Client: My target is a YbaK/proline--tRNA ligase associated domain protein from Anaerococcus: MSSSKKVFDRLNKLNIKYDMVEHPPAETTEEADKYIEGKKGARTKNLFLANRKNRRYYLIVMDDKKMISLKDYNKLLNEKGMHFLDPKKVYEIMEQEVGIISVFGLMNTNENIKVFFDKDMIEENDLMTFHPDDNTKTLFIKNEDIFKLVKDSGYDYEIFDFKAVINELDF

My starting design is a 63-residue minibinder: MTEVEKKLLMMKGALETIDDAVGILIRNAGTGSKMDARLYLNIVREYAEFFIKVKKEVMELVS

Predicted structure:
């Protein structure tokens, strides 16, 4: 039943190496960043969004300092009515609490999910950080190994240039 | 479109994002966990801080 055990088991099965920091529960990205201050690795923000009719879902992994509105996501993704999901629905799909959503939830679902990684984040960092379904732990994992895990979960991914698109959004 | 107009639209986008998050809080009032409520309140805080940052930039451009 432990969601974090499933994460570690899958990492071991895929022979994925990681460093780990244990800390008090991190309830915000700011708290998480403080607990791992000084260590190398992208500080990630993970967003799980849906289009208006809930027919496509999006898992977006980006630098936690970036701010993109739901309106911007409509344009970027050629969608309508992009929105956050209710916590119950997130758990039904990803088997994760909303506060610890990550690529690890992809192991638990067959829903139509598009996975995007922030280009700047990938280019500026060799490692990404994630909670293993447990906000008292932070894993540091190589970018390529995260991509391997996404593919193993049955999903493709895109490395997307949010900076260039944001700079070109005119109204 | 001017730089001021672009920033005003960014502010509008932040408000719409806050509205969506608050909508979730309202729909789940009394039925969600304390942790779930705190997450959406933190989202509101982040976009509110972004809104204020962009507002300050607009003020500088129009001064």
């Amino acid at each position: 039943m432990s969601s974090s055990k499933k994460v570690f088991d899958r990492l071991n099965k895929l022979n994925i190496k990681y460093d780990m920091v244990e800390h008090p529960p991190a309830e915000t990205t700011e708290e998480a960043d403080k607990y791992i201050e000084g260590k190398k690795g992208a500080r990630t923000k993970n967003l799980f969004l849906a289009n208006r009719k809930n027919r496509r879902y999006y898992l977006i992994v980006m630098d936690d300092k970036k701010m993109i509105s739901l309106k911007d996501y409509n344009k970027l993704l050629n969608e309508k009515g992009m929105h956050f999901l209710d916590p119950k629905k997130v758990y039904e799909i990803m088997e994760q609490e909303v506060g610890i959503i990550s690529v690890f939830g992809l192991m638990n679902t067959n829903e139509n999910i598009k996975v995007f990684f922030d280009k700047d984040m990938i280019e500026e960092n060799d490692l990404m950080t994630f909670h293993p379904d447990d906000n008292t732990k932070t894993l540091f994992i190589k970018n390529e190994d995260i991509f391997k895990l996404v593919k193993d979960s049955g999903y493709d991914y895109e490395i997307f240039d949010f900076k260039a698109v944001i700079n070109e959004l005119d109204f | 479109m001017t730089e001021v107009e672009k920033k005003l639209l960014m502010m509008k986008g932040a408000l719409e994002t806050i509205d969506d998050a608050v909508g979730i809080l309202i729909r789940n009032a009394g039925t969600g966990s304390k942790m779930d409520a705190r997450l959406y309140l933190n989202i509101v805080r982040e976009y509110a801080e972004f809104f204020i940052k962009v507002k300050k930039e607009v003020m500088e451009l129009v001064s």

How does it sit?

Consultant: The structures and outcomes I describe are computed, not measured, and real binding may differ. The binder lays two helices against the target. In helix 1, T17, D20 and I24 gather around target F84, while R27 and N28 reach target D86. Helix 2 meets F84 through Y40 and I43, and also touches the target loops carrying E27, M67 and V98.

Client: Binder E16, in helix 1, grazes target K71. What is your best estimate: does E16D strengthen, weaken or preserve binding?

Consultant: Preserves it, by this estimate. The shorter aspartate makes no steady contact, suggesting that the brush with K71 matters little. The starting design remains the current lead.

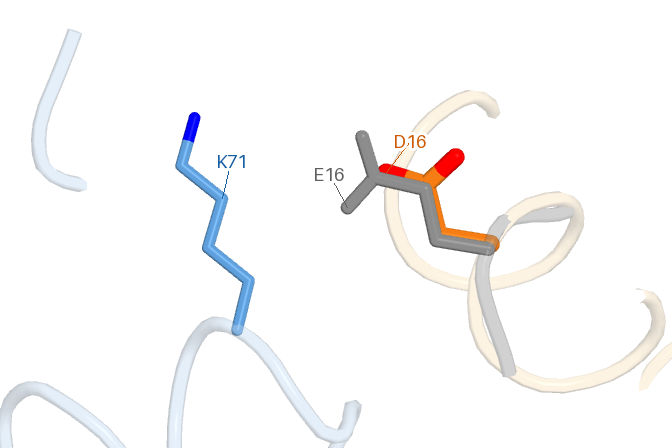
E16D beside target K71, with the old side chain gray, the new one orange and the target residue blue. These views use one predicted model apiece and draw its polar contacts as dashes; some don't hold up in repeat predictions, and the text doesn't count them.

Client: Binder D20, in helix 1, lies against target L70, H83 and F84 and hydrogen bonds to the F84 backbone. Briefly, how does D20L change binding?

Consultant: It sharply erodes predicted binding, and the mutant cannot be placed reliably on the target. Leucine is similar in shape to aspartate, but its side chain cannot hydrogen bond, which probably explains the loss.

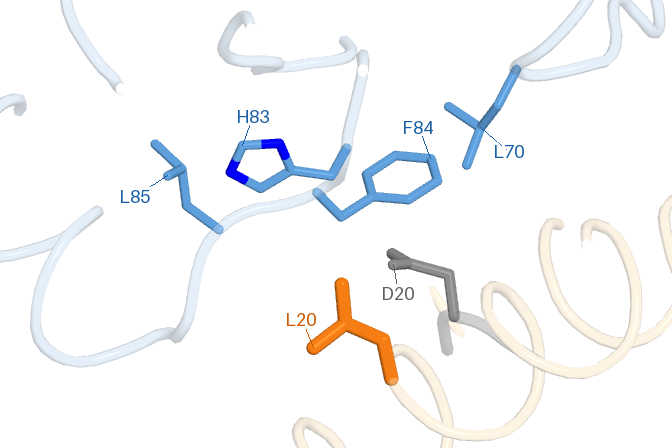
D20L with target L70, H83, F84 and L85.

Client: Before I put D20V on the order sheet, does replacing that same aspartate with valine hurt binding?

Consultant: Yes, predicted binding suffers, though less than with leucine, and the placement is again uncertain. Both hydrophobic replacements would leave the target backbone without its polar partner, so D20 stays.

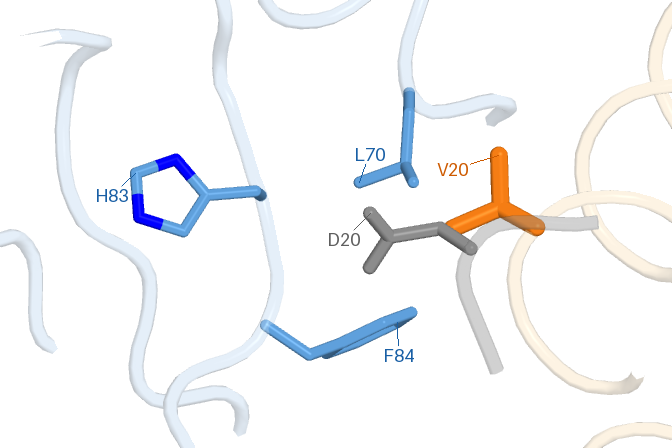
D20V with target L70, H83 and F84.

Client: Binder I24, a turn further along, rests on target F84. Does I24Y make this a weaker binder?

Consultant: Yes, weaker in the prediction, with no dependable bound arrangement to inspect. My inference is that the tyrosine ring is too bulky for the space beside F84. I24 stays.

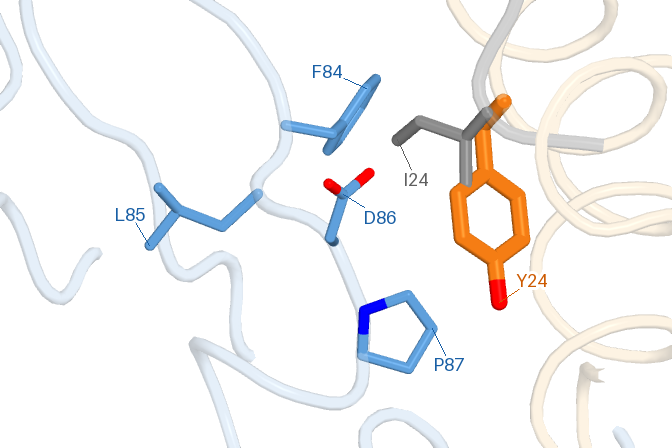
I24Y with target F84, L85, D86 and P87.

Client: Binder G32, in the loop between the helices, has no steady target contact. In which direction does G32M push binding?

Consultant: Upward, by a large predicted margin. Methionine reaches target P87, and its flexible, nonpolar side chain plausibly covers a proline surface that glycine cannot. This mutant becomes the current lead.

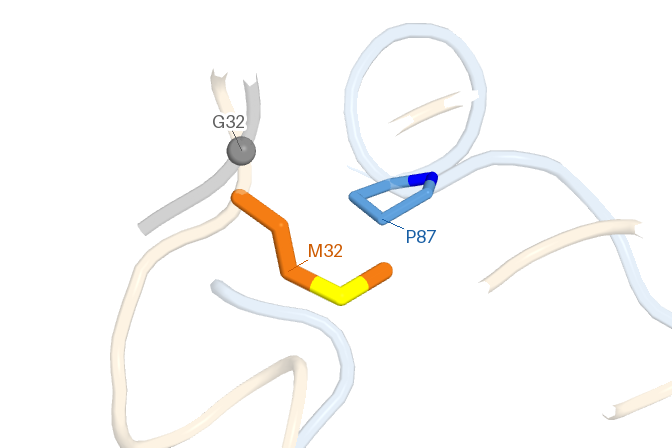
G32M with target P87.

Client: Back at binder E16 and its light touch on target K71, can I order E16P without worrying about losing binding?

Consultant: No, binding is predicted to drop. Proline only skims target L70, and binder Y47 loses its packing and hydrogen bond with target I68, although contacts appear elsewhere, including a salt bridge from binder E46 to target K45. Since aspartate is tolerated here, the likely cause is proline distorting helix 1. E16 stays.

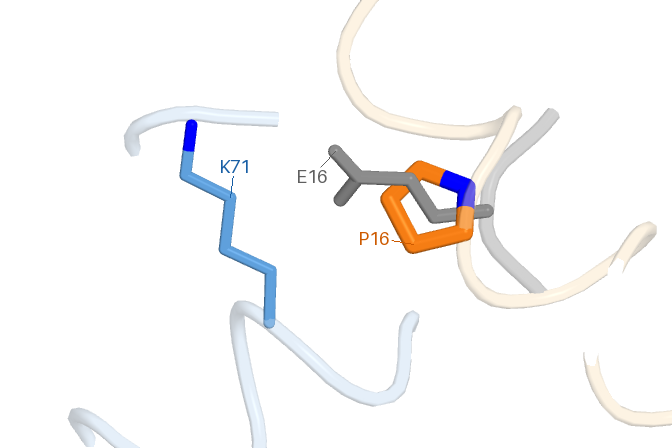
E16P with target K71.

Client: Binder R38, in helix 2, forms a salt bridge with target E27. Would you estimate that R38K strengthens, weakens or preserves binding?

Consultant: Preserves it, by this estimate. Lysine keeps both the packing and the salt bridge, so either positive side chain seems to serve. The current lead keeps R38.

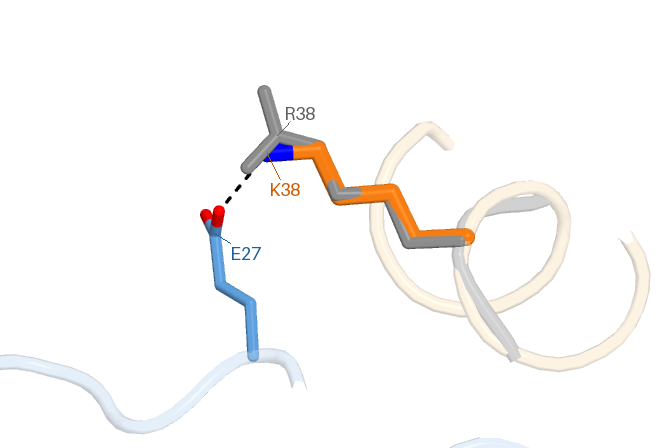
R38K with target E27.

Client: Binder L9, early in helix 1, leans on target F171. What does L9K do to binding?

Consultant: It leaves predicted binding about as is. Lysine has no lasting target contact, which suggests that this touch on the target's last residue contributes little. The mutation is not carried forward.

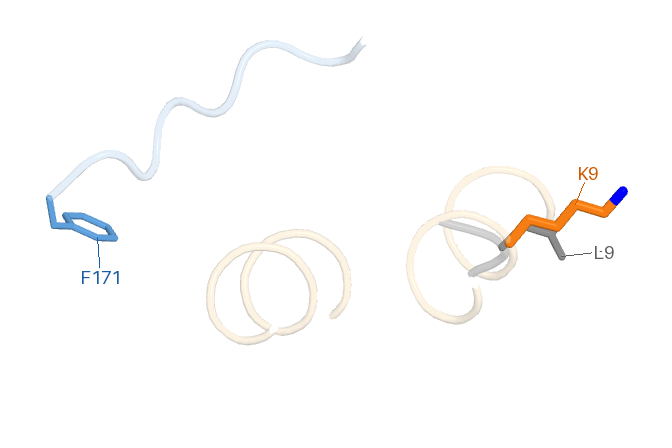
L9K with target F171.

Client: The current lead's loop residue M32 covers target P87. Before I order M32A, does it hurt binding?

Consultant: Yes, predicted binding suffers badly. Alanine, like glycine, makes no steady contact. The benefit of methionine therefore seems to come from its reach, rather than from simply replacing a flexible glycine. M32 stays.

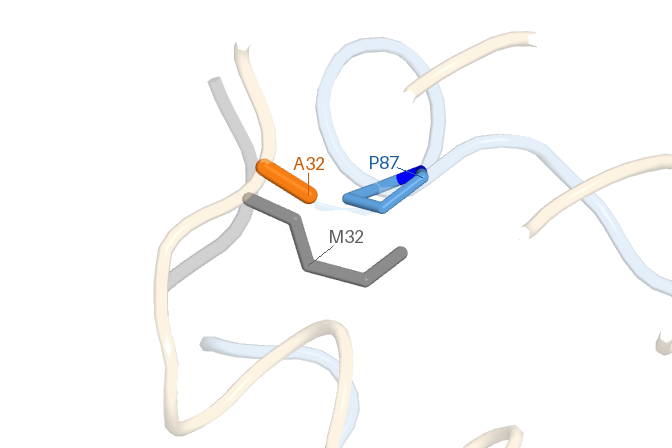
M32A with target P87.

Client: Binder T17, in helix 1, touches target L70 and F84 and hydrogen bonds to the L70 backbone. Does T17Q make the binder weaker?

Consultant: Yes, far weaker by prediction, with no trustworthy placement. Glutamine is polar too, but is probably too long to put its hydrogen bonding group where the threonine hydroxyl sits.

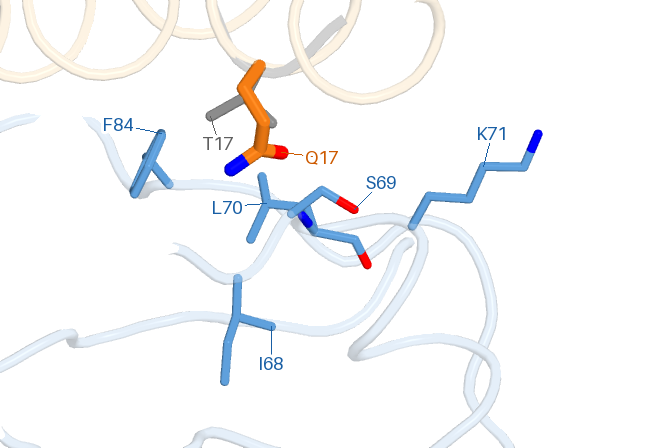
T17Q with target I68, S69, L70, K71 and F84.

Client: And in which direction does T17M, at that same threonine, push binding?

Consultant: Downward, in the prediction. Methionine lies against target S69, L70 and F84, but the backbone hydrogen bond is gone, and binder A21 loses touch with F84. Nonpolar packing may explain why it fares less badly than glutamine, yet both mutants argue for a short side chain with a hydroxyl. T17 stays.

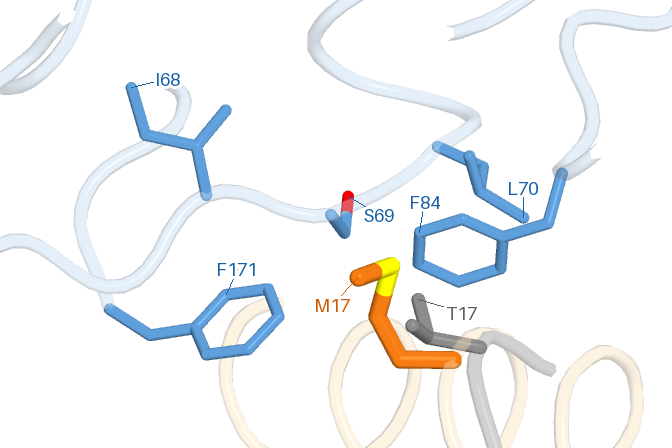
T17M with target I68, S69, L70, F84 and F171.

Client: Binder A21, in helix 1, also sits against target F84. Can I order A21T without risking binding?

Consultant: No, binding is expected to fall. Threonine makes only glancing contact with F84, and binder T17 loses its packing on that ring. A branched side chain probably crowds this snug spot, so A21 stays.

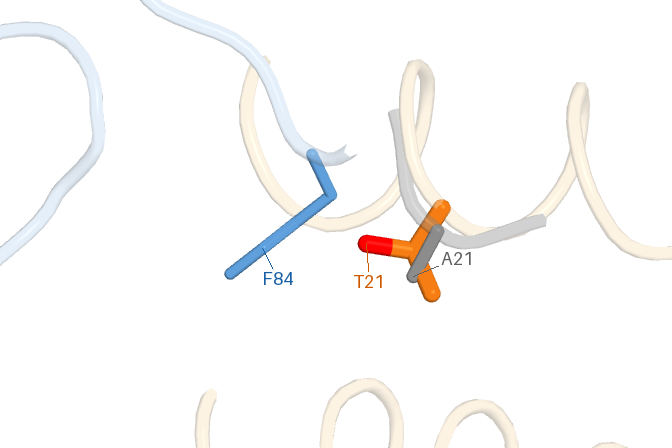
A21T with target F84.

Client: Binder D36, in helix 2, touches target P87 and V98, hydrogen bonds to the backbone of V98 and G99, and lies near the like-charged E97. Does D36E strengthen, weaken or preserve binding?

Consultant: Preserves it, by the computed estimate. Glutamate still meets P87 and V98 but loses both the hydrogen bonds and the close approach to E97, changes that may offset each other. The current lead keeps D36.

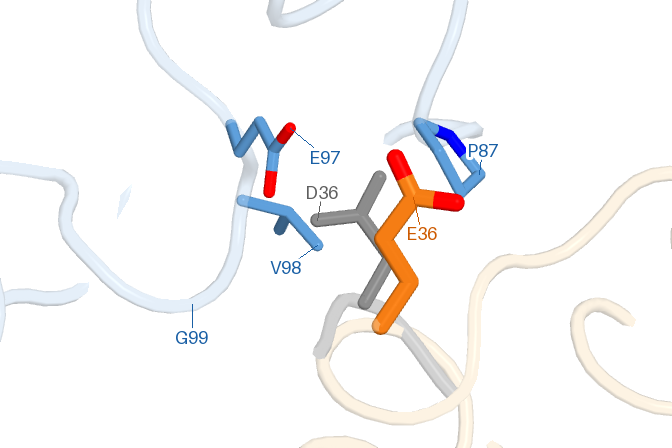
D36E with target P87, E97, V98 and G99.

Client: Briefly, how does D36I at that position change binding?

Consultant: It erodes predicted binding. Isoleucine retains only the contact with target P87. Glutamate does without the hydrogen bonds too, so the trouble may instead be the branched, nonpolar shape or the lost contact with target V98. D36 stays.

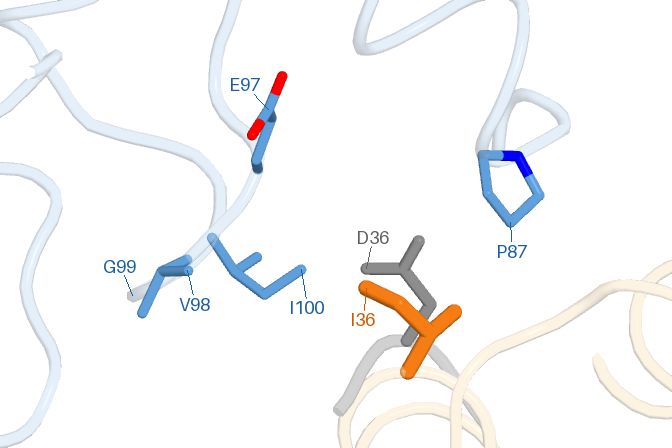
D36I with target P87, E97, V98, G99 and I100.

Client: Binder L39, in helix 2, rests against target V98 and G99. Before L39G goes on the order sheet, does it hurt binding?

Consultant: No, it is actually predicted to help. Glycine hardly reaches those residues, but binder S33 gains a hydrogen bond to target E97, binder D36 shifts its packing from V98 to E97, and binder N28 meets target P87. Removing bulk may let the neighbors settle against the target, despite glycine's usual cost in a helix. This mutant, which retains G32M, becomes the current lead.

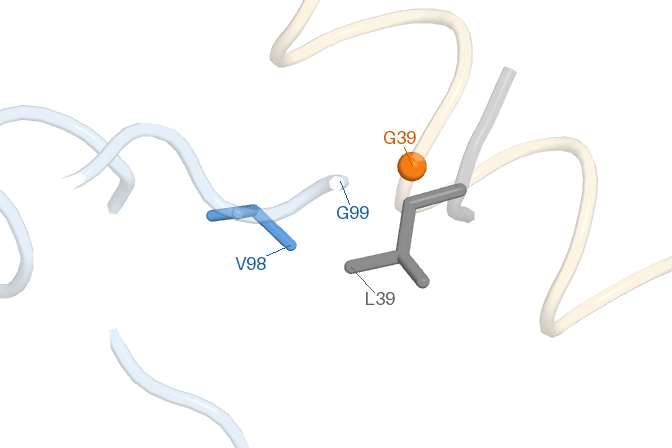
L39G with target V98 and G99.

Client: Next door, binder Y40 touches target P87 and V98 and hydrogen bonds to the L85 backbone. Does Y40L make this a weaker binder?

Consultant: No, predicted binding is about unchanged. Leucine keeps only V98, and binder M32 slips off P87. However, binder I24 picks up P87, and binder M35 forms a backbone hydrogen bond with target G99, which may compensate. The current lead keeps Y40.

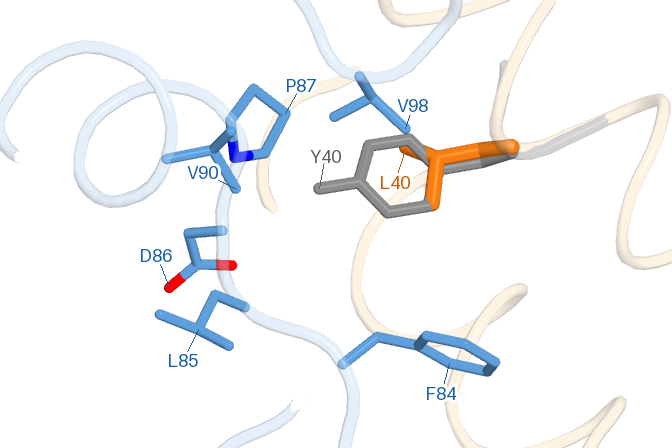
Y40L with target F84, L85, D86, P87, V90 and V98.

Client: Binder K12, in helix 1, sits close to target K71, another positive charge. In which direction does K12D push binding?

Consultant: Upward, according to the prediction. Aspartate forms a salt bridge with K71, and binder M35 gains contact with target G99. Turning repulsion into attraction is the likely reason. This mutant becomes the current lead.

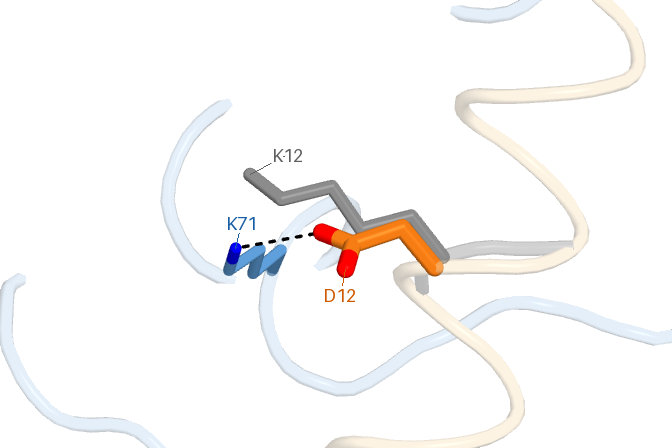
K12D with target K71.

Client: Which design ranks best overall?

Consultant: The one carrying K12D/G32M/L39G, which has a confidently modelled interface and is predicted to bind far better than the start: MTEVEKKLLMMDGALETIDDAVGILIRNAGTMSKMDARGYLNIVREYAEFFIKVKKEVMELVS

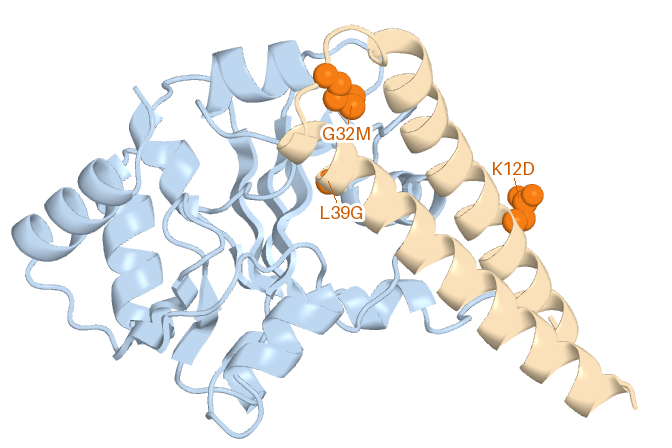
The whole complex, with the target pale blue, the binder pale orange and the K12D/G32M/L39G positions as orange spheres.

Client: So what does this target want from a binder?

Consultant: The predictions favor a close fit around target L70 and F84, with short polar side chains, binder T17 and D20, bonding to the target backbone, and A21 and I24 fitting against the F84 ring. Around that core, they favor a long nonpolar residue at binder position 32 to reach target P87, a negative charge at 12 facing target K71, and glycine over leucine at 39.

There is more latitude elsewhere on the binder: either acidic residue serves at 16 or 36, arginine or lysine at 38, tyrosine or leucine at 40, and leucine or lysine at 9. The predictions argue against hydrophobic replacements at 20, larger side chains at 17, 21 or 24, tiny ones at 32, isoleucine at 36, and proline at 16 within the first helix.